User: How can a binder grip a site where acidic side chains sit among small nonpolar patches, mostly on loops? My target is a dual specificity protein phosphatase family protein from Planctomycetota.

Target sequence: MRKVEGYSLWLGNIGDMLNLTAVLDNEIRAIVDLAAEEPIPQITRDLIYHRFPLQDGAGNDSWLLDHAVSCVARLIAAGVPTLIYCSAGMSRTPAIGAAAIARTTNRELATTLRNVGRDGPTDVSPGLIADLQAILQ

Starting minibinder: MTRMEKLKKKAEKKLKELGIEIKSFKVYETSGNIMIKNYAYEKEVAKVLEELAEEYNLEVKQVERMEKLGRALFYIKEKEEQ

Co-folded model of the target and the binder:
């Protein structure tokens, strides 16, 4: 998993979520699970767990996308150490993280996508970007 | 068909011939990622992907080994450099 510079926010995949040592060492307190195709992991009692079962690409319900973005935005604003994850950690994870930052800072999604993608492998589906751009207007 | 789509099609065929199961294989405009179900095959998969990446002038890298799930994750991207 990798920390987004300037935020109490980590981007990861299902493998990072199952690495409980790393979750504990980074003092993660909130989990945002975006992986519709992965089983729900075993969660410790001290973690705040949210699940928004997104599919990669276009076509997610706009309410579901908005709710996921708003959830992460509130966690960021409160300074709660948060791990966002999906299956591979390369599309849904950076997309929702970038959209949440855009919403909390009134920055353009394209700018926040570049920022979250700078330090790791990312390729956000164009259809997902388009859907997120629509809910951020 | 993009280079990524061509690589995916050939890689899926080759990995199937080798009996290597794929969890997911996603391609985008300039990159893609593949997750295999069993990391015991990670070196064999890396070799297949590296050969195809060379053919299509792409880069490939293993980015993760998911120990608890027994999976390996690879990232493929266009060579872009200025």
């Amino acid at each position: 998993m990798r920390k987004v510079e300037g935020y109490s926010l980590w981007l990861g995949n299902i493998g990072d979520m199952l690495n409980l040592t790393a979750v504990l060492d980074n003092e993660i307190r909130a989990i945002v699970d975006l992986a519709a195709e992965e089983p729900i992991p075993q969660i410790t009692r001290d973690l705040i767990y949210h699940r928004f079962p997104l599919q990669d690409g276009a076509g997610n319900d706009s309410w579901l996308l908005d709710h996921a973005v708003s959830c992460v935005a509130r966690l960021i604003a409160a300074g709660v150490p948060t791990l966002i994850y999906c299956s591979a950690g390369m599309s849904r994870t950076p997309a929702i993280g970038a959209a949440a930052i855009a919403r909390t800072t009134n920055r353009e999604l394209a700018t926040t996508l570049r920022n979250v993608g700078r330090d790791g492998p990312t390729d956000v589906s164009p259809g997902l970007i388009a859907d997120l751009q629509a809910i951020l207007q | 068909m993009t280079r990524m789509e061509k690589l995916k099609k050939k890689a899926e065929k080759k990995l199937k011939e080798l009996g290597i199961e794929i969890k997911s294989f996603k391609v985008y405009e300039t990159s893609g990622n593949i997750m295999i179900k069993n990391y015991a095959y990670e070196k064999e998969v890396a070799k297949v992907l590296e050969e195809l990446a060379e053919e299509y002038n792409l880069e490939v890298k293993q980015v993760e080994r998911m120990e608890k799930l027994g999976r390996a994750l690879f990232y493929i991207k266009e060579k872009e450099e200025q």

Reply: It needs to cover the nonpolar patches while offering partners to the carboxylates it shields from water. Here the binder's strands and loops face the target's Ile14, Leu18, Ala88 and Met90, along with its acidic Glu38, Asp56 and Asp123. All structures and effects are computational: a prediction, not an assay, decides each outcome.

User: Judge the Lys26Trp + Met66Tyr mutant: does binding drop?

Reply: Yes, predicted binding drops sharply. In the starting design, our baseline, binder Lys26 forms a salt bridge with target Asp56, and binder Met66 lies against target Asn13, Ile14 and Gly15. The mutant cannot be placed reliably, so neither swap can be singled out.

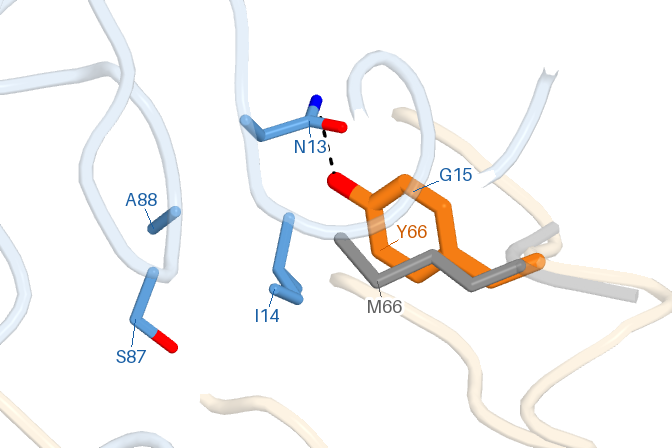
Met66Tyr is shown near target Asn13, Ile14 and Gly15, with the old side chain gray, the new one orange and target residues blue. The close-ups each come from a single predicted structure, whose polar contacts are dashed; only those that persist from model to model count as bonds in the text.

User: Is Glu29Asp expected to increase affinity?

Reply: No, little change is expected, and the baseline stays. This binder loop residue grazes target Asp123 before the swap and target Pro126 after it. Binder Glu64 loses its hydrogen bond to target Asn13 at no apparent cost.

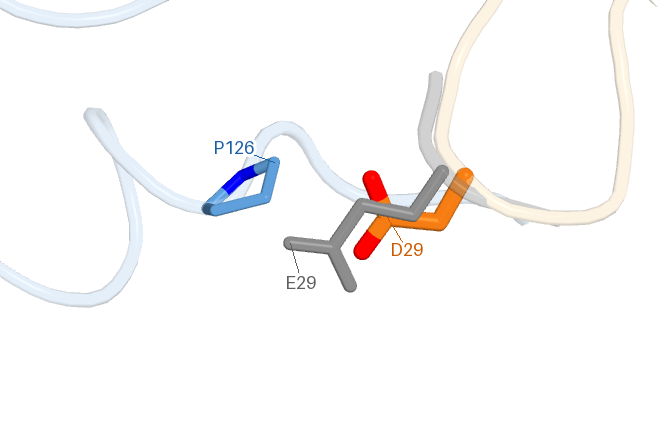
Glu29Asp is shown beside target Pro126.

User: Is Met66Tyr + Lys68Met likely to make the binder stickier?

Reply: No, it is predicted to be far less sticky. Binder Met66 and Lys68 cover the target's Asn13 to Gly15 stretch and Leu18, respectively, and the mutant has no dependable docking. Both mutants containing Met66Tyr fare badly, hinting that a rigid ring fits poorly there, though neither isolates it.

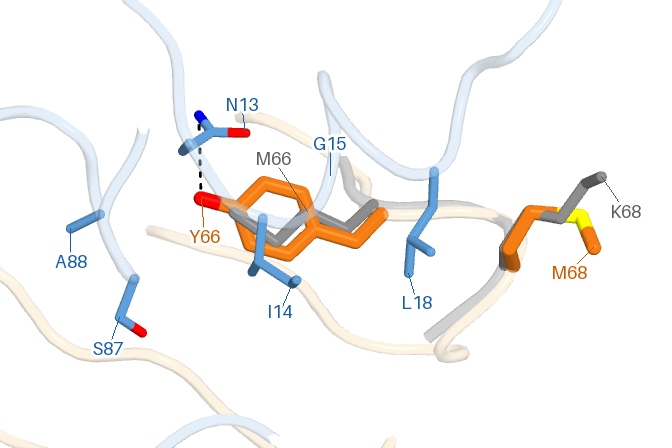
Met66Tyr + Lys68Met is shown with target Asn13, Ile14, Gly15 and Leu18.

User: Should I expect Val63Ala + Glu64Phe to boost binding?

Reply: No, expect a decline. On the binder's third strand, Ala63 gives up a light touch on target Met90, while Phe64 trades the hydrogen bond to target Asn13 for a glancing contact with Pro121. Binder Met35 also leaves target Ala88, so the added ring seems to offer little compensation.

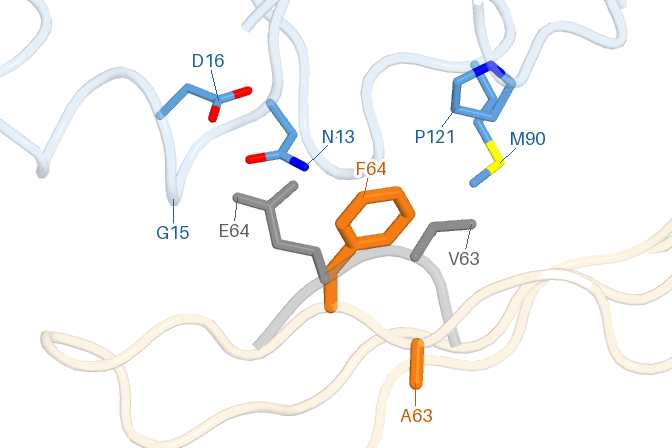
Val63Ala + Glu64Phe is shown with target Asn13, Asp16, Met90 and Pro121.

User: Evaluate the effect of Lys26Arg + Leu73Trp on affinity.

Reply: Predicted affinity decreases. Binder Arg26, on the first strand, keeps the positive charge but pairs with target Glu37 instead of Asp56. Binder Trp73 retains leucine's contact with target Met90 but loses Ala88. Either change could be responsible, and new hydrogen bonds from binder Thr30 to target Asp123 do not rescue the pair.

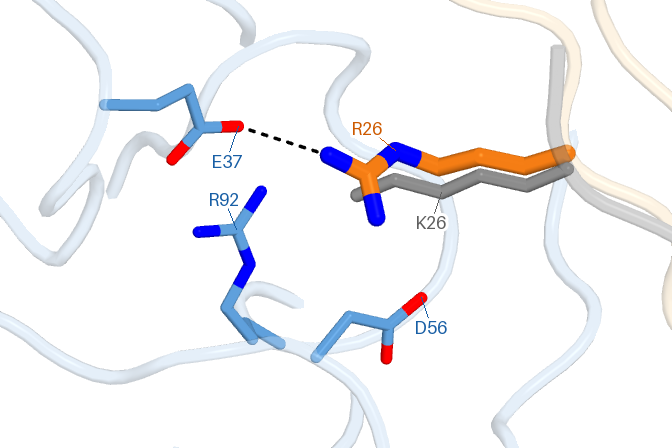
Lys26Arg is shown with target Glu37, Asp56 and Arg92.

User: Judge Val63Leu + Leu69Ile: does binding drop?

Reply: No, predicted binding holds steady, and neither swap is kept. The binder's longer Leu63 rests on target Met90 and Pro121, while its Ile69 covers target Ile14 and Leu18 as leucine does. Binder Leu73 loses target Met90, perhaps offsetting the gain.

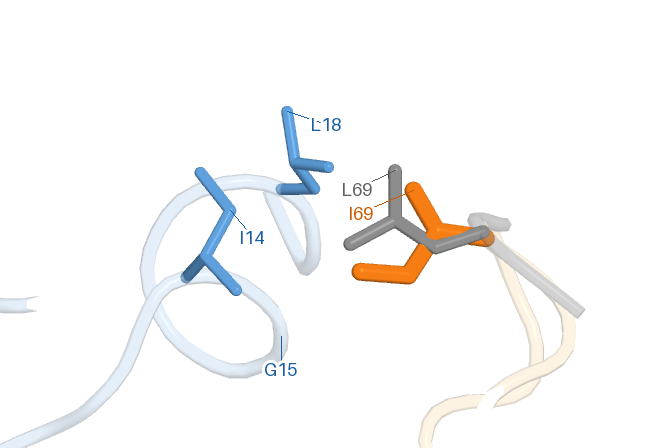
Leu69Ile is shown against target Ile14, Gly15 and Leu18.

User: Is Tyr75Lys expected to increase affinity?

Reply: Yes, an increase is expected, and this mutant becomes the baseline. On the binder's fourth strand, lysine preserves the contact with target Met90 and the hydrogen bond to the Thr122 backbone, but releases Pro121. Binder Tyr28 gains target Val124 and Pro126, and binder Asn33 gains a hydrogen bond to target Asp123. A flexible side chain may let the binder settle better against this loop.

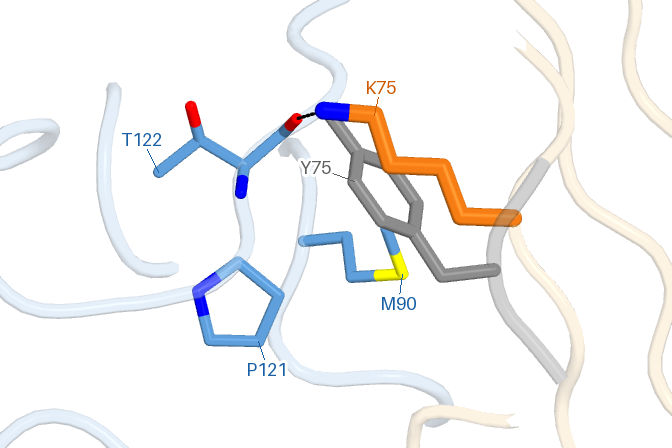
Tyr75Lys is shown with target Met90, Pro121 and Thr122.

User: Is Ser31Tyr + Arg71Tyr likely to make the binder stickier?

Reply: No, it is predicted to be much less sticky. In the baseline, binder Ser31 hydrogen bonds to target Asp123, and binder Arg71 forms a salt bridge with target Glu38. Both acids lose their original partners, but the mutant's placement is too uncertain to show what the rings do.

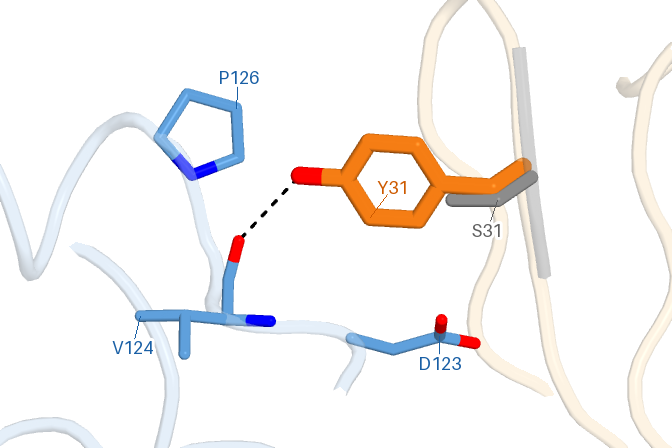
Ser31Tyr is shown near target Asp123, Val124 and Pro126.

User: Should I expect Tyr28His + Met35Arg to boost binding?

Reply: No, expect a steep decline. Binder His28 still touches target Ser125 and Pro126, but lacks tyrosine's hydrogen bond to Asp56 and its contacts with Asp123 and Val124. Binder Arg35 adds a hydrogen bond to target Ser87, yet the binder's Lys26, Met66 and Leu73 all lose packing. The smaller ring, the longer arginine or both may unsettle the fit.

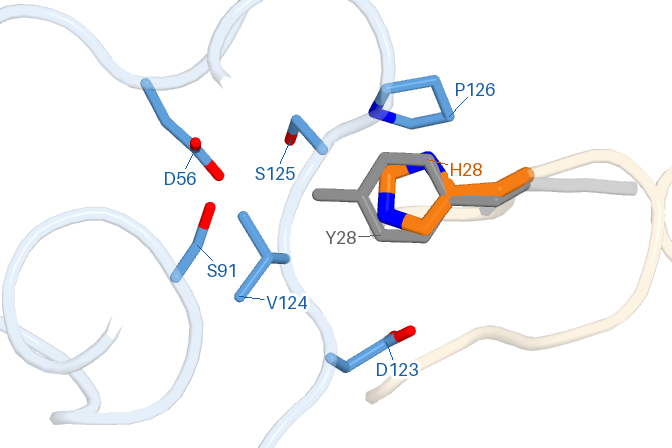
Tyr28His is shown with target Asp56 and Asp123 through Pro126.

User: Evaluate the effect of Glu64Gln + Leu69Tyr on affinity.

Reply: Computed affinity decreases greatly. Glutamine removes a negative charge near target Asp16, which ought to be harmless, while tyrosine replaces a binder loop leucine nestled against target Ile14 and Leu18. Crowding there is plausible, but no trustworthy arrangement emerges to confirm it.

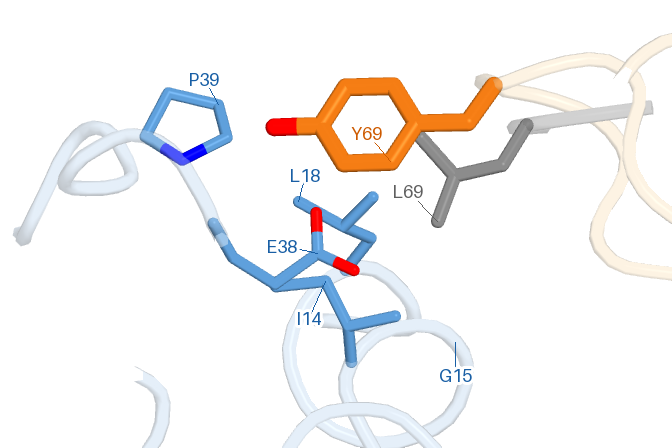
Leu69Tyr is shown near target Ile14, Leu18 and Glu38.

User: Judge Tyr28Glu + Lys75Phe: does binding drop?

Reply: No, modelled binding holds steady, so the baseline stands. Binder Glu28 loses the ring's packing and its bond to target Asp56, and sits near the like-charged Asp123, but hydrogen bonds to Ser125. Binder Phe75 exchanges the bond to target Thr122 for contact with Pro121. New hydrogen bonds from binder Lys26 to target Ser91 and the Asp123 backbone may compensate.

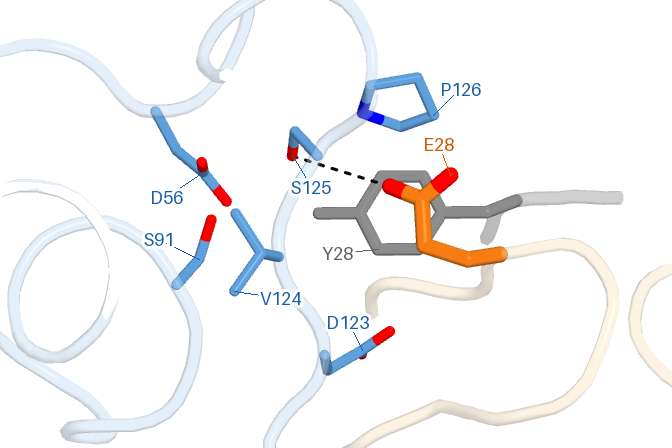
Tyr28Glu is shown with target Asp56, Ser91, Asp123 and Ser125.

User: Is Ser31Tyr + Arg71Gly expected to increase affinity?

Reply: No, a large decrease is expected. The binder again gives up partners for target Asp123 and Glu38, and finds no convincing position. Tyrosine may be too large for the serine's place, but both Ser31Tyr mutants also remove binder Arg71, so the causes remain entangled.

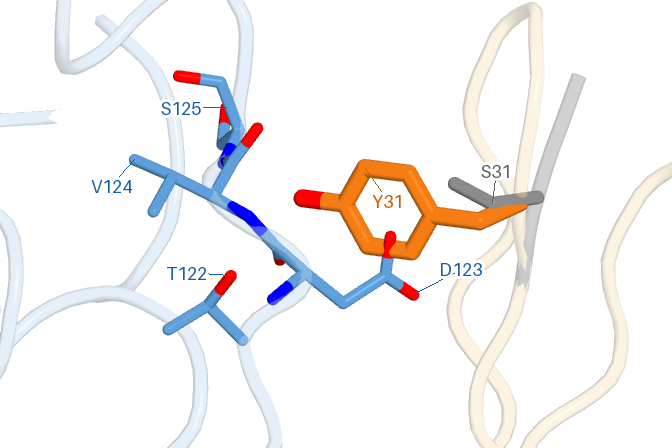
Ser31Tyr is overlaid on the baseline's pose, beside target Thr122 through Ser125.

User: Is Asn33Asp + Met35Leu likely to make the binder stickier?

Reply: No, the prediction is far less sticky. On the binder's second strand, Asp33 still touches target Met90 and bonds to Asp123 through its backbone, but replaces a hydrogen-donating amide with a negative charge beside that acid. Binder Leu35 loses methionine's contact with target Ala88 and only skims Ser87. Repulsion and poorer packing may both contribute.

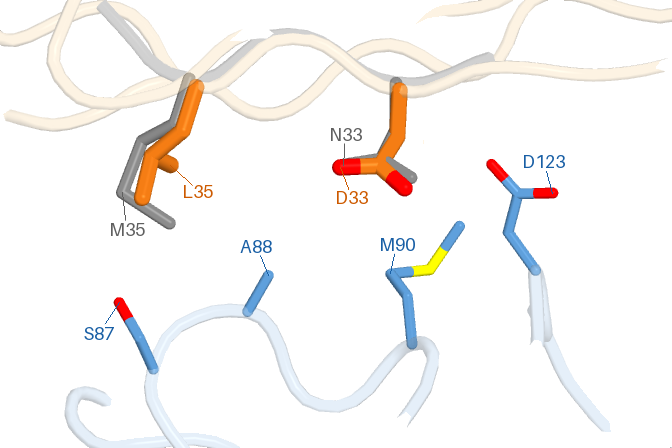
Asn33Asp + Met35Leu is shown with target Ser87, Ala88, Met90 and Asp123.

User: Should I expect Tyr28Trp + Glu29Asp to boost binding?

Reply: Yes, a boost is predicted, and both swaps enter the baseline. Binder Trp28 gives up tyrosine's hydrogen bond to target Asp56, but spreads across Asp56, Asp123, Ser125 and Pro126, hydrogen bonding to the side chain and backbone of Asp123. A broad ring with an NH donor seems suited to this acidic surface. Tryptophan is the likelier cause, since binder Asp29 makes no lasting contact and Glu29Asp alone changes little in the starting design.

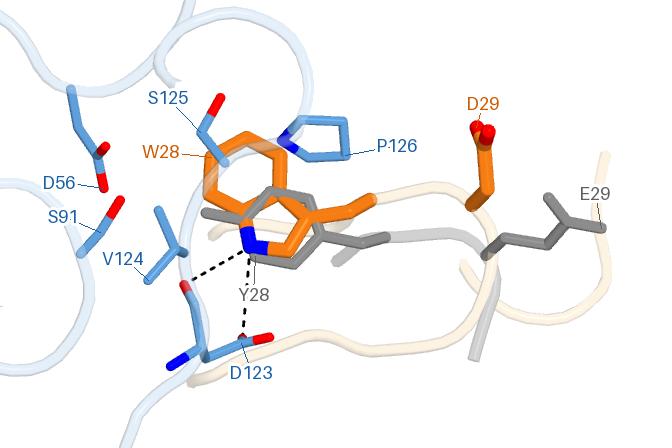
Tyr28Trp + Glu29Asp is shown with target Asp56 and Asp123 through Pro126.

User: Evaluate the effect of Lys43Glu on affinity.

Reply: There is no discernible effect on predicted affinity, and the swap is not kept. Neither side chain at this position on the binder's second helix engages the target, which probably explains why reversing the charge matters so little.

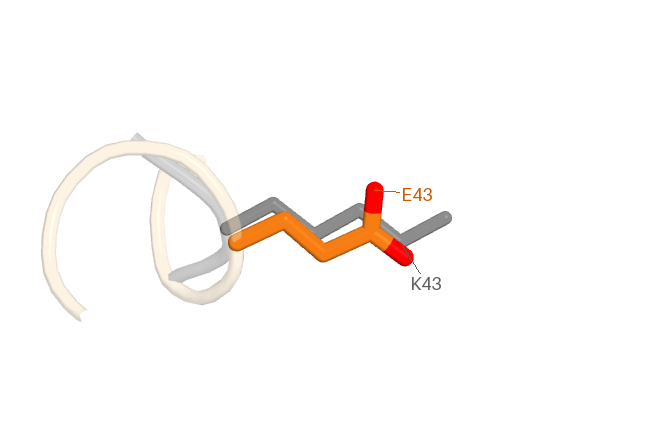
Lys43Glu is shown with no target residue close enough to draw.

User: Judge Leu73Val + Lys75Gln: does binding drop?

Reply: No, predicted binding climbs, and both swaps join the baseline. Binder Val73 only brushes target Ala88 and Met90, where leucine sits snugly, while binder Gln75 retains the contact with target Met90 and the bond to the Thr122 backbone. The backbone of binder Gly32 gains a hydrogen bond to target Asp123. Trimming the fourth strand may ease that approach, but neither swap can take the credit alone.

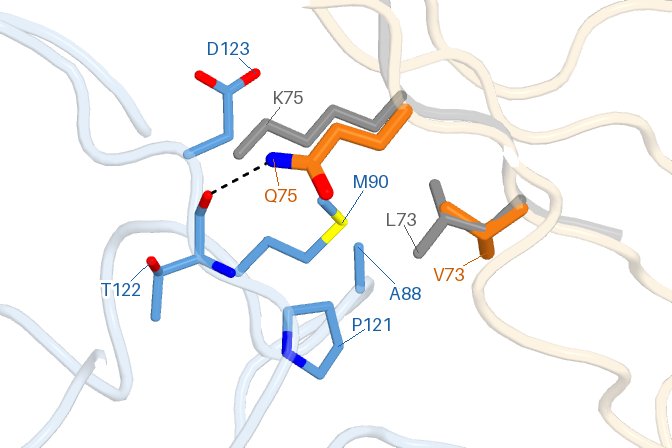
Leu73Val + Lys75Gln is shown with target Ala88, Met90, Thr122 and Asp123.

User: Is Glu64His + Arg71His expected to increase affinity?

Reply: No, little change is expected, and the baseline stays. Binder His64 removes a like charge near target Asp16 and meets Pro121, while binder His71 loses the salt bridge to target Glu38. Binder Lys23 takes over that pairing, suggesting that the arginine is replaceable.

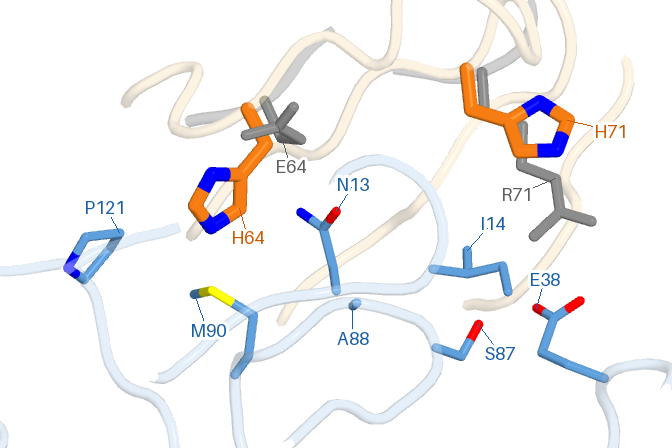
Glu64His + Arg71His is shown with target Asn13, Glu38, Met90 and Pro121.

User: Is Trp28Phe + Gly32Ser likely to make the binder stickier?

Reply: No, it is predicted to be less sticky. Binder Phe28 still covers target Asp123, Ser125 and Pro126, but misses Asp56, and its ring cannot donate a hydrogen bond. Binder positions 32 and 33 also lose their backbone bonds to target Asp123. The thinner network probably matters, whichever swap is chiefly responsible.

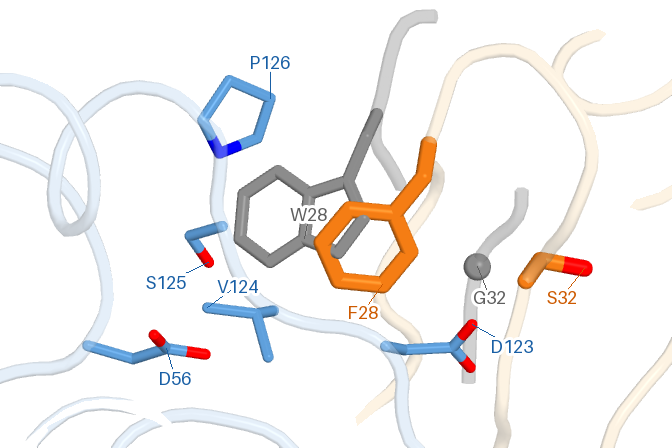
Trp28Phe + Gly32Ser is shown with target Asp56 and Asp123 through Pro126.

User: Which design comes out best overall?

Reply: The one carrying Tyr28Trp + Glu29Asp + Leu73Val + Tyr75Gln relative to the start. It is predicted to bind far better, with a confidently modelled interface.

Its sequence: MTRMEKLKKKAEKKLKELGIEIKSFKVWDTSGNIMIKNYAYEKEVAKVLEELAEEYNLEVKQVERMEKLGRAVFQIKEKEEQ

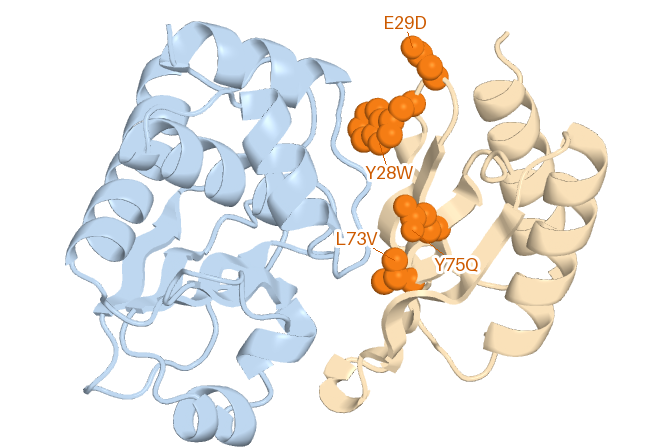
The whole final complex is shown with the target pale blue, the binder pale orange and side chains that differ from the start as orange spheres.

User: What does this target want from a binder?

Reply: The predictions favor hydrogen bonds around target Asp123, supplied by the binder's broad Trp28, its small polar Ser31 and Asn33, and its Gly32 backbone. Near target Met90 and Thr122, they favor a flexible donor at binder position 75, best as glutamine alongside a compact Val73.

Around that core, binder Met35 and Val63 provide nonpolar cover for target Ala88, Met90 and Pro121, while binder Met66, Lys68 and Leu69 lay nonaromatic chains over target Ile14 and Leu18. Binder Lys26 and Arg71 offer positive charges to target Asp56 and Glu38, although another residue can stand in for the arginine.

The predictions argue against tyrosine at binder positions 31, 66 and 69, an acid at 33, and extra bulk at 26 or 73. Each warning comes from paired swaps, so these are suspects rather than isolated causes.